# Side-chain preferences of a minibinder against a TIGR00725 family protein

## The starting design

The starting design was a 93-residue minibinder that laid its second and third helices against a TIGR00725 family protein. Every structure and every effect described here came from computational prediction rather than measurement.

Target sequence: MQVGVIGSGSCYDDVCEFAFRLGQLLAERGCVVINGGLGGVMEAVSRGVSSRGGVAIGIVPGKDRRDANPYCKYVIATNMGHARNMIIVHSSDVLVAVGGGYGTVSEMAIALKEGKRVVAYKPAVKLEGLIVVKTPEEAVSKALEGLE

Starting binder sequence: HEEFEEFFAGFDEDLYEFIEFVVEVLAELLENGQITVEEVEKIMEEIAEEVMEENGLDEEVKEKFAEYMLDTIERLLAIRGENGEDAAARRSQ

A model of the two together, with the target as the first chain:
Amino acid sequence: MQVGVIGSGSCYDDVCEFAFRLGQLLAERGCVVINGGLGGVMEAVSRGVSSRGGVAIGIVPGKDRRDANPYCKYVIATNMGHARNMIIVHSSDVLVAVGGGYGTVSEMAIALKEGKRVVAYKPAVKLEGLIVVKTPEEAVSKALEGLE
Amino acid sequence: HEEFEEFFAGFDEDLYEFIEFVVEVLAELLENGQITVEEVEKIMEEIAEEVMEENGLDEEVKEKFAEYMLDTIERLLAIRGENGEDAAARRSQ
């Protein structure tokens, strides 16, 4: 099960805590976590995955794998910049959006248009088709529902 | 606007195709009332900022990209002019 996690390159307080706990829970369920490989939500979720010995794959926008946060077990350097987000969407069975601003809204919208299930914590816009959740446990339950 | 498209397709076809796909998705959401004009503007601004902050872009490419993003916002606002009041009404219900 490959779970894409999207969110801002910076996060604070409850959003960072949510991402970290989500990563732990996904790793405990044997999921591979795919993300943009950078900071904020991407780093927090990767750290949570790593803390449970799981696999986080960082899909970084530049040419250098060393741009990834230290918690991605594997890193793919794309040199595709922001367009690398399509790789994340296409490589994921389901996506979880953790907070984020309007840049994250576009990513959620793209995932929904591509027919992916999108679970969201604190979305900036409640797009039709989003599964809005309040806890990381709920996020994992909804993300994996009917897929395990 | 064709000049911008040819420039970006020649420089970074993946970025161009990605942005045009974003535009298509946002236009659909605007037309069906899921987002407002203000939300479209914020979305496009954040995308532009993220792209402009990426390493490796020279100043000519950044300038052309900024022009492209402004033109793109204008295209989306033209769609709003046809449907934007209906979108606000549907969201308020």
């Amino acid at each position: 099960m490959q779970v894409g996690v999207i969110g801002s390159g910076s996060c604070y307080d409850d959003v960072c805590e949510f991402a970290f706990r989500l990563g732990q829970l996904l790793a405990e369920r044997g999921c591979v976590v795919i993300n943009g490989g950078l900071g904020g939500v991407m780093e927090a979720v990767s750290r949570g995955v790593s803390s449970r010995g799981g696999v986080a794959i960082g899909i970084v926008p530049g040419k250098d794998r060393r741009d990834a946060n230290p918690y991605c077990k594997y890193v793919i350097a794309t040199n595709m910049g922001h367009a690398r987000n399509m790789i994340i969407v296409h490589s994921s069975d389901v996506l979880v959006a953790v907070g984020g601003g309007y840049g994250t809204v576009s990513e959620m919208a793209i995932a929904l248009k591509e027919g992916k299930r999108v679970v969201a914590y604190k979305p900036a816009v409640k797009l039709e088709g989003l599964i809005v959740v309040k806890t990381p446990e709920e996020a994992v339950s909804k993300a994996l529902e009917g897929l395990e | 606007h064709e000049e911008f498209e040819e420039f970006f397709a020649g420089f970074d076809e993946d970025l161009y195709e990605f942005i045009e796909f974003v535009v298509e998705v946002l236009a659909e959401l605007l037309e069906n009332g899921q987002i407002t004009v203000e939300e479209v503007e914020k979305i496009m601004e954040e995308i532009a900022e993220e792209v402009m902050e990426e390493n490796g872009l020279d100043e000519e490419v950044k300038e052309k990209f900024a022009e492209y993003m402004l033109d793109t916002i204008e295209r989306l606002l033209a769609i709003r002019g046809e449907n934007g009041e209906d979108a606000a009404a549907r969201r308020s219900q």

On binder helix 2, F18, F21 and V25 covered a largely nonpolar target surface formed by A83, M86, A109, I110 and the stem of K113. On helix 3, E39, K42, I43 and E46 lined up along target Y102, while E50, V51 and E54 gathered around target H82. Between the helices, binder Q34 hydrogen-bonded to the backbone of target E128. Each mutant was compared with its parent, the best design up to that point.

## The interface rim and helix 2

E39Q left the predicted affinity about where it had been. The glutamate, on helix 3, had rested against target Y102 and V125, and the glutamine kept only the Y102 contact. Neither the charge nor the contact with V125 appeared to matter much, and the starting design remained the parent.

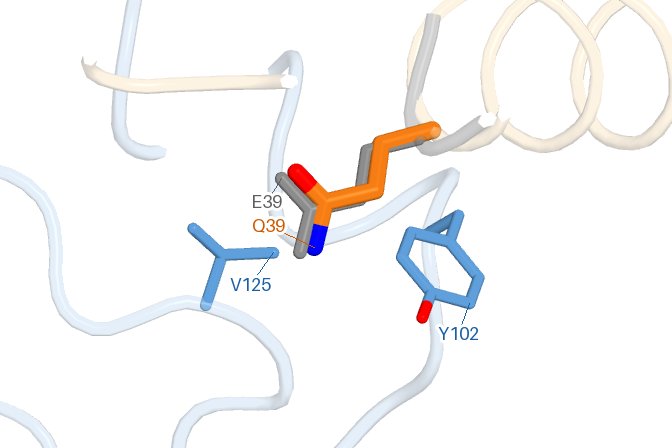
E39Q beside target Y102 and V125, with the old side chain in gray, the new one in orange and target residues in blue. The close-ups each come from a single predicted structure, whose polar contacts are dashed; the discussion ignores those that don't recur across predictions.

For the L15F mutant, the computed affinity held steady. Leucine and phenylalanine alike only grazed target A83 from helix 2, so the larger ring found no new surface to cover. Elsewhere, binder E54 reached target P61 and binder E39 lost touch with target V125. The mutation was not retained.

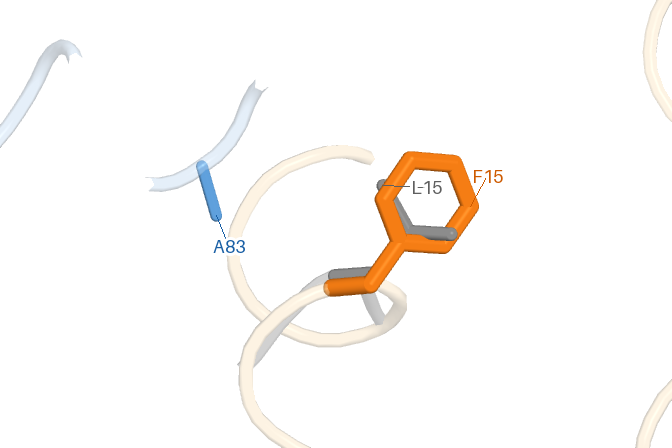
L15F near target A83.

All told, the E28Y mutant was predicted to bind more weakly. The glutamate on helix 2 had formed a salt bridge with target K113, whereas the tyrosine hardly reached that lysine. A charge pair had been given up with little packing in return, which probably explained the decline, and E28 stayed.

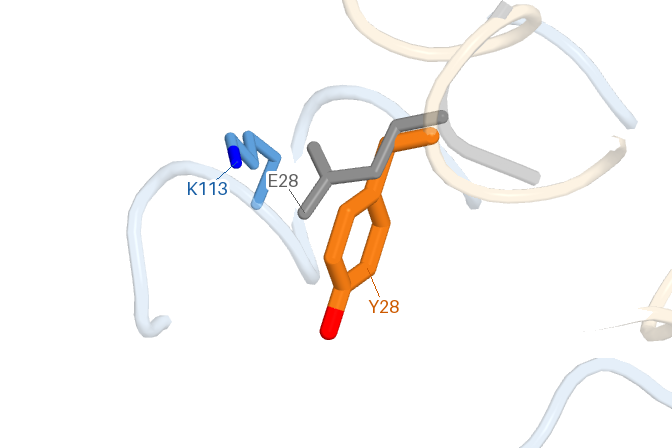
E28Y and target K113.

Introducing E17N gave essentially unchanged binding in the model. Neither side chain at this helix 2 position made a lasting contact with the target, so removing the charge had little to disturb. The parent was kept.

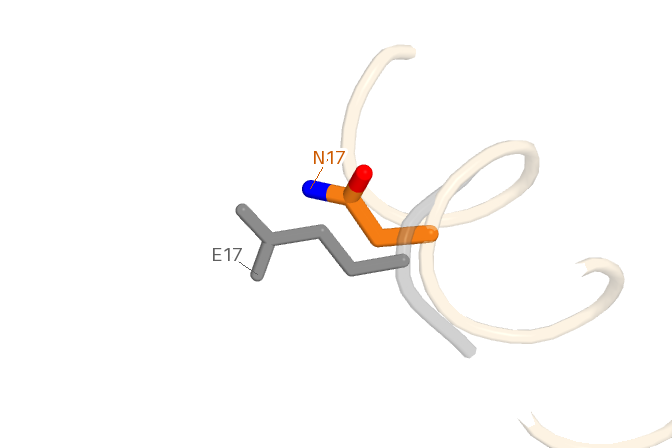
E17N, with no target residue close enough to be drawn.

## The surface around target H82, M86 and I110

With F21Y, predicted affinity for the target improved. The phenylalanine on helix 2 had lain against target M86, I110 and K113. The tyrosine preserved the contacts with M86 and I110, shifted from K113 to target E114, and formed a hydrogen bond with that glutamate. Tyrosine seemed suited to this boundary between nonpolar and charged surface, since its ring could stay packed while its hydroxyl found a partner. The F21Y mutant became the parent.

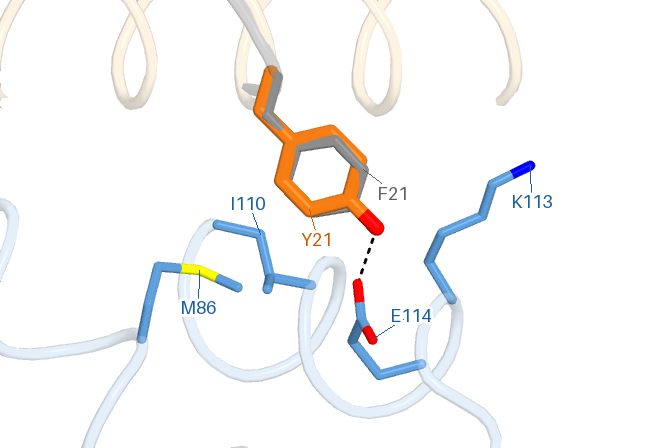
F21Y among target M86, I110, K113 and E114.

The L15I mutant, built on this parent, was expected to associate less readily. Where leucine had only brushed target A83, isoleucine settled against both G81 and A83, so the contacts did not explain the loss. One possibility was that a β-branched side chain suited this part of the helix less well than leucine or phenylalanine, which both branch farther from the backbone. L15 was kept.

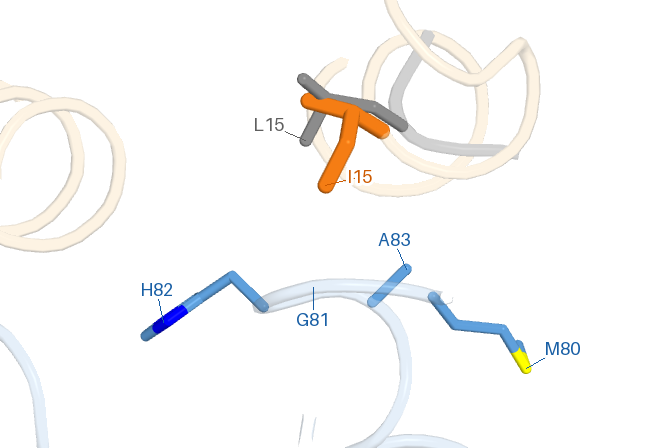
L15I beside target M80, G81, H82 and A83.

For the I47F mutant, the modelled affinity rose. The isoleucine on helix 3 had made only glancing contact with target H82 and S106, but the phenylalanine packed against H82. New contacts also appeared between binder V22 and target I110, and between binder E54 and N55 and target G81. The ring plausibly filled spare room beside the histidine and helped both helices settle. I47F was carried forward, making F21Y+I47F the parent.

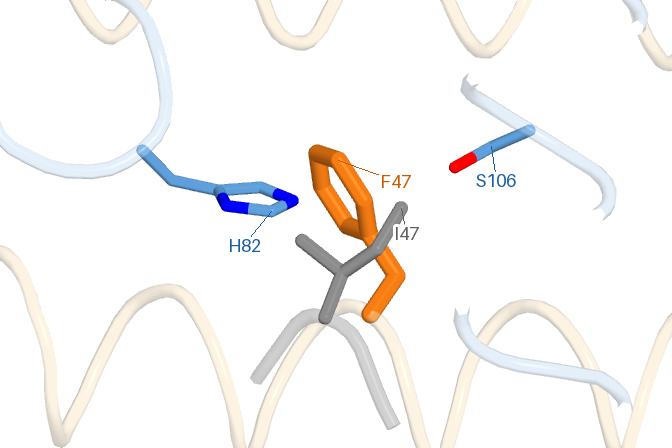
I47F with target H82 and S106.

On balance, F18Y was predicted to bind no differently. The tyrosine held on to target H82, A83 and M86 but lost the phenylalanine's contact with target I110, which binder V25 picked up. Unlike the hydroxyl at position 21, this one gained no hydrogen bond to the target, which may be why it brought no benefit. The parent kept F18.

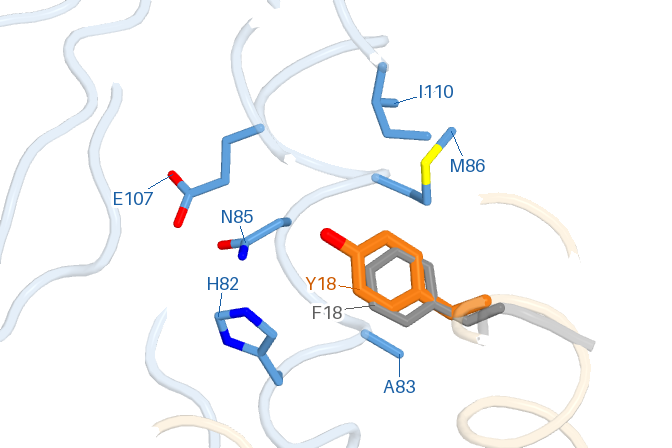
F18Y surrounded by target H82, A83, M86 and I110.

Introducing M52A gave far looser computed binding, although neither residue at this helix 3 position had a steady contact with the target. Nearby, binder E54 and N55 both lost contact with target G81, and E54 replaced N55 in bonding to the backbone of target H82. Binder D14 and L15 gained contacts with target M80 and H82, respectively. The effect was presumably indirect, with methionine supporting the binder's own packing and so the placement of its helices. M52 was retained.

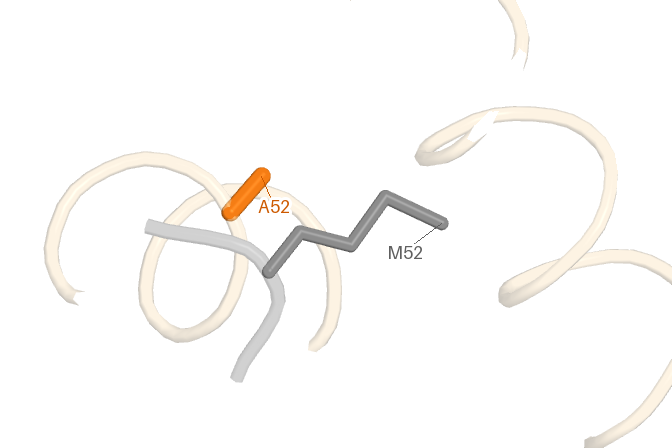
M52A, with no target residue near enough to appear.

## Helix 3 along target Y102 and G103

With I43Y, predicted affinity worsened sharply. The isoleucine had fitted against target Y102 and V105. The tyrosine kept Y102 but left V105 for G103 and S106, forming a hydrogen bond with the serine. Binder V22 also moved from target I110 to S106, and binder E46 no longer packed against target G103. The new bond evidently could not offset a bulky ring that disturbed the surrounding fit, and the mutation was dropped.

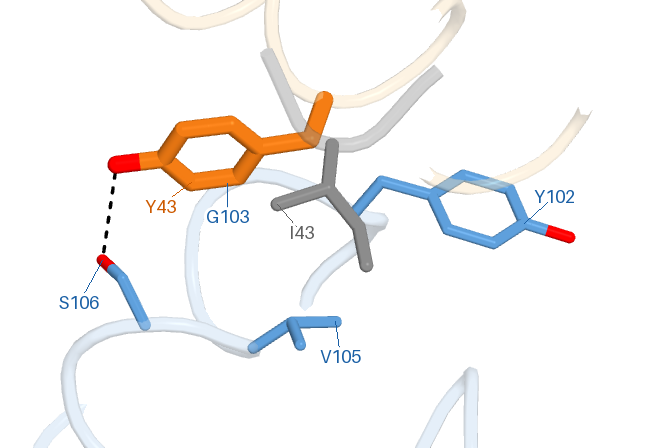
I43Y with target Y102, G103, V105 and S106.

The E39M mutant was expected to associate about as readily as its parent. In this background the glutamate touched only target Y102, and methionine added target V125. Acidic, amide and nonpolar side chains had now performed alike here, suggesting a tolerant position at the rim. E39 stayed.

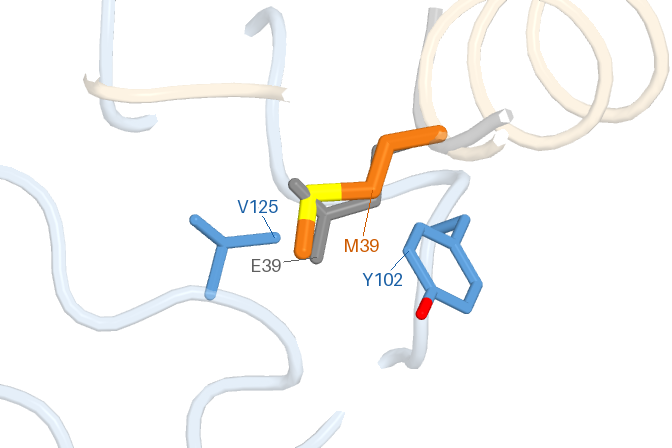
E39M next to target Y102 and V125.

For the E46T mutant, the computed affinity declined steeply. The glutamate had hydrogen-bonded to the backbone of target Y102 and G103, at the start of a target helix, where free backbone NH groups typically welcome a carboxylate. Threonine still touched both residues but made neither bond, probably because it was too short. Binder N55 also lost its hold on target G81 and H82. The parent was unchanged.

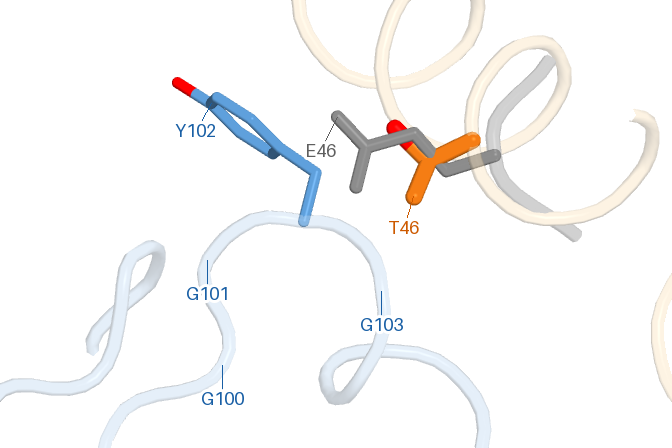
E46T facing target G100, G101, Y102 and G103.

All told, the E46Y mutant was predicted to bind much more weakly. Tyrosine touched only target G103 and lost both backbone hydrogen bonds, while binder E50 lost its packing and hydrogen bond with target H82. A small and a large hydroxyl-bearing residue had thus both fallen short, which pointed to a need for the glutamate's carboxylate at that particular reach. E46 was kept.

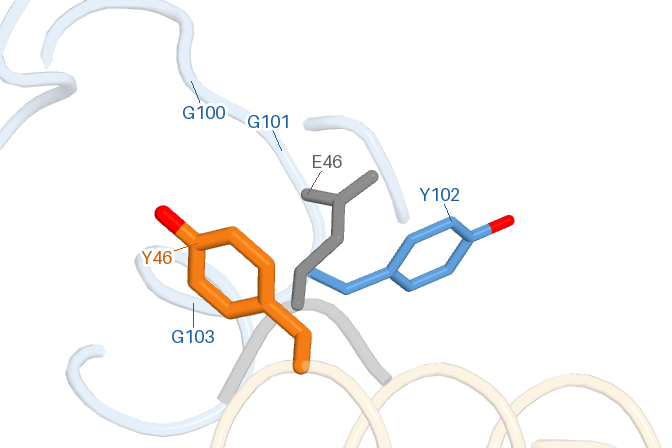
E46Y alongside target G100, G101, Y102 and G103.

Introducing I43F gave much looser binding in the model. The ring gave up the isoleucine's contacts with target Y102 and V105 and lay on G103 and S106 instead. Binder V22 again moved from target I110 to S106, and binder V25 lost target K113. Because phenylalanine fared poorly just as tyrosine had, the likely cause was the ring's size and shape, not the hydroxyl. I43 remained.

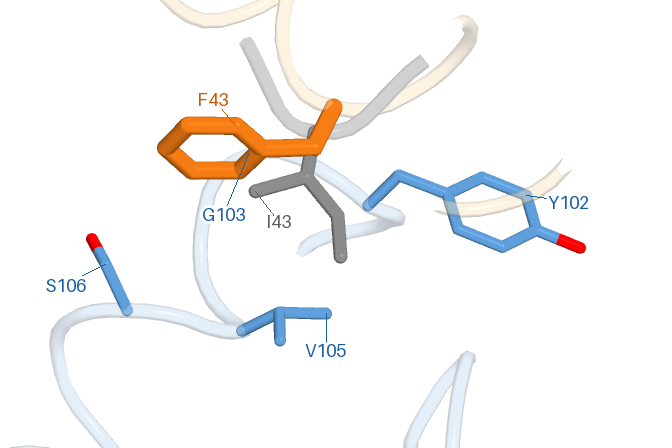
I43F with target Y102, G103, V105 and S106.

## The target loop at M80 and G81

With N55W, predicted affinity for the target fell. The asparagine on helix 3 had touched target G81 and hydrogen-bonded to the backbone of target H82. Tryptophan spread over target M80 and G81 but lost that bond, and binder E50 lost its own hydrogen bond to H82. The broader contact apparently did not repay the loss of these polar interactions, so N55 was kept.

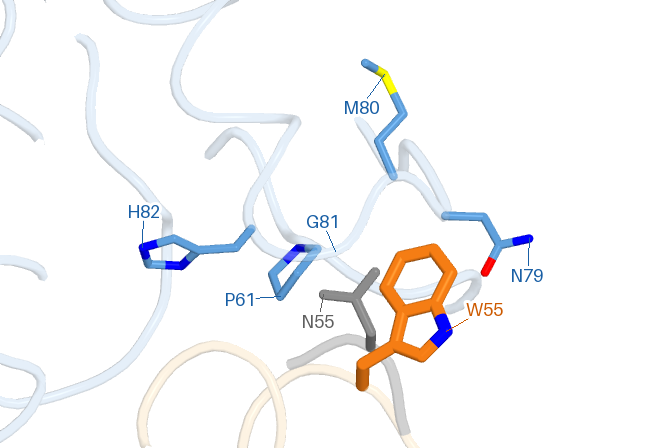
N55W near target P61, M80, G81 and H82.

## The resulting design

The best design overall was F21Y+I47F. It was predicted to bind far better than the starting design, and its interface was modelled with confidence. In that model, binder Y21 touched target K113 while keeping its bond to E114, and binder E54 formed a salt bridge with target R84.

Final binder sequence: HEEFEEFFAGFDEDLYEFIEYVVEVLAELLENGQITVEEVEKIMEEFAEEVMEENGLDEEVKEKFAEYMLDTIERLLAIRGENGEDAAARRSQ

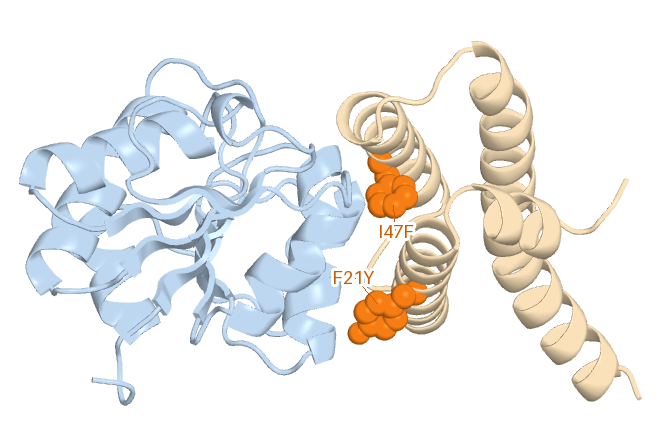
The final complex, with the target in pale blue, the binder in pale orange and the mutated Y21 and F47 side chains as orange spheres.

## What the target wants from a binder

On helix 2, the predictions favored aromatic rings at binder positions 18 and 21 over target M86 and I110. Tyrosine was preferred at 21, where it could bond to target E114, and glutamate at 28, opposite target K113. On helix 3, they favored a compact aliphatic residue at 43 against target Y102 and V105, and glutamate at 46 for the backbone of target Y102 and G103. Around target H82, they favored phenylalanine at 47 for packing and asparagine at 55 for a backbone hydrogen bond.

Positions 17 and 39 tolerated the substitutions tried, and position 15 accepted phenylalanine but not isoleucine. The predictions argued against aromatic rings at 43, against exchanging the polar partners at 28, 46 and 55 for bulk, and against shortening E46 or M52, even though the methionine made no steady contact with the target.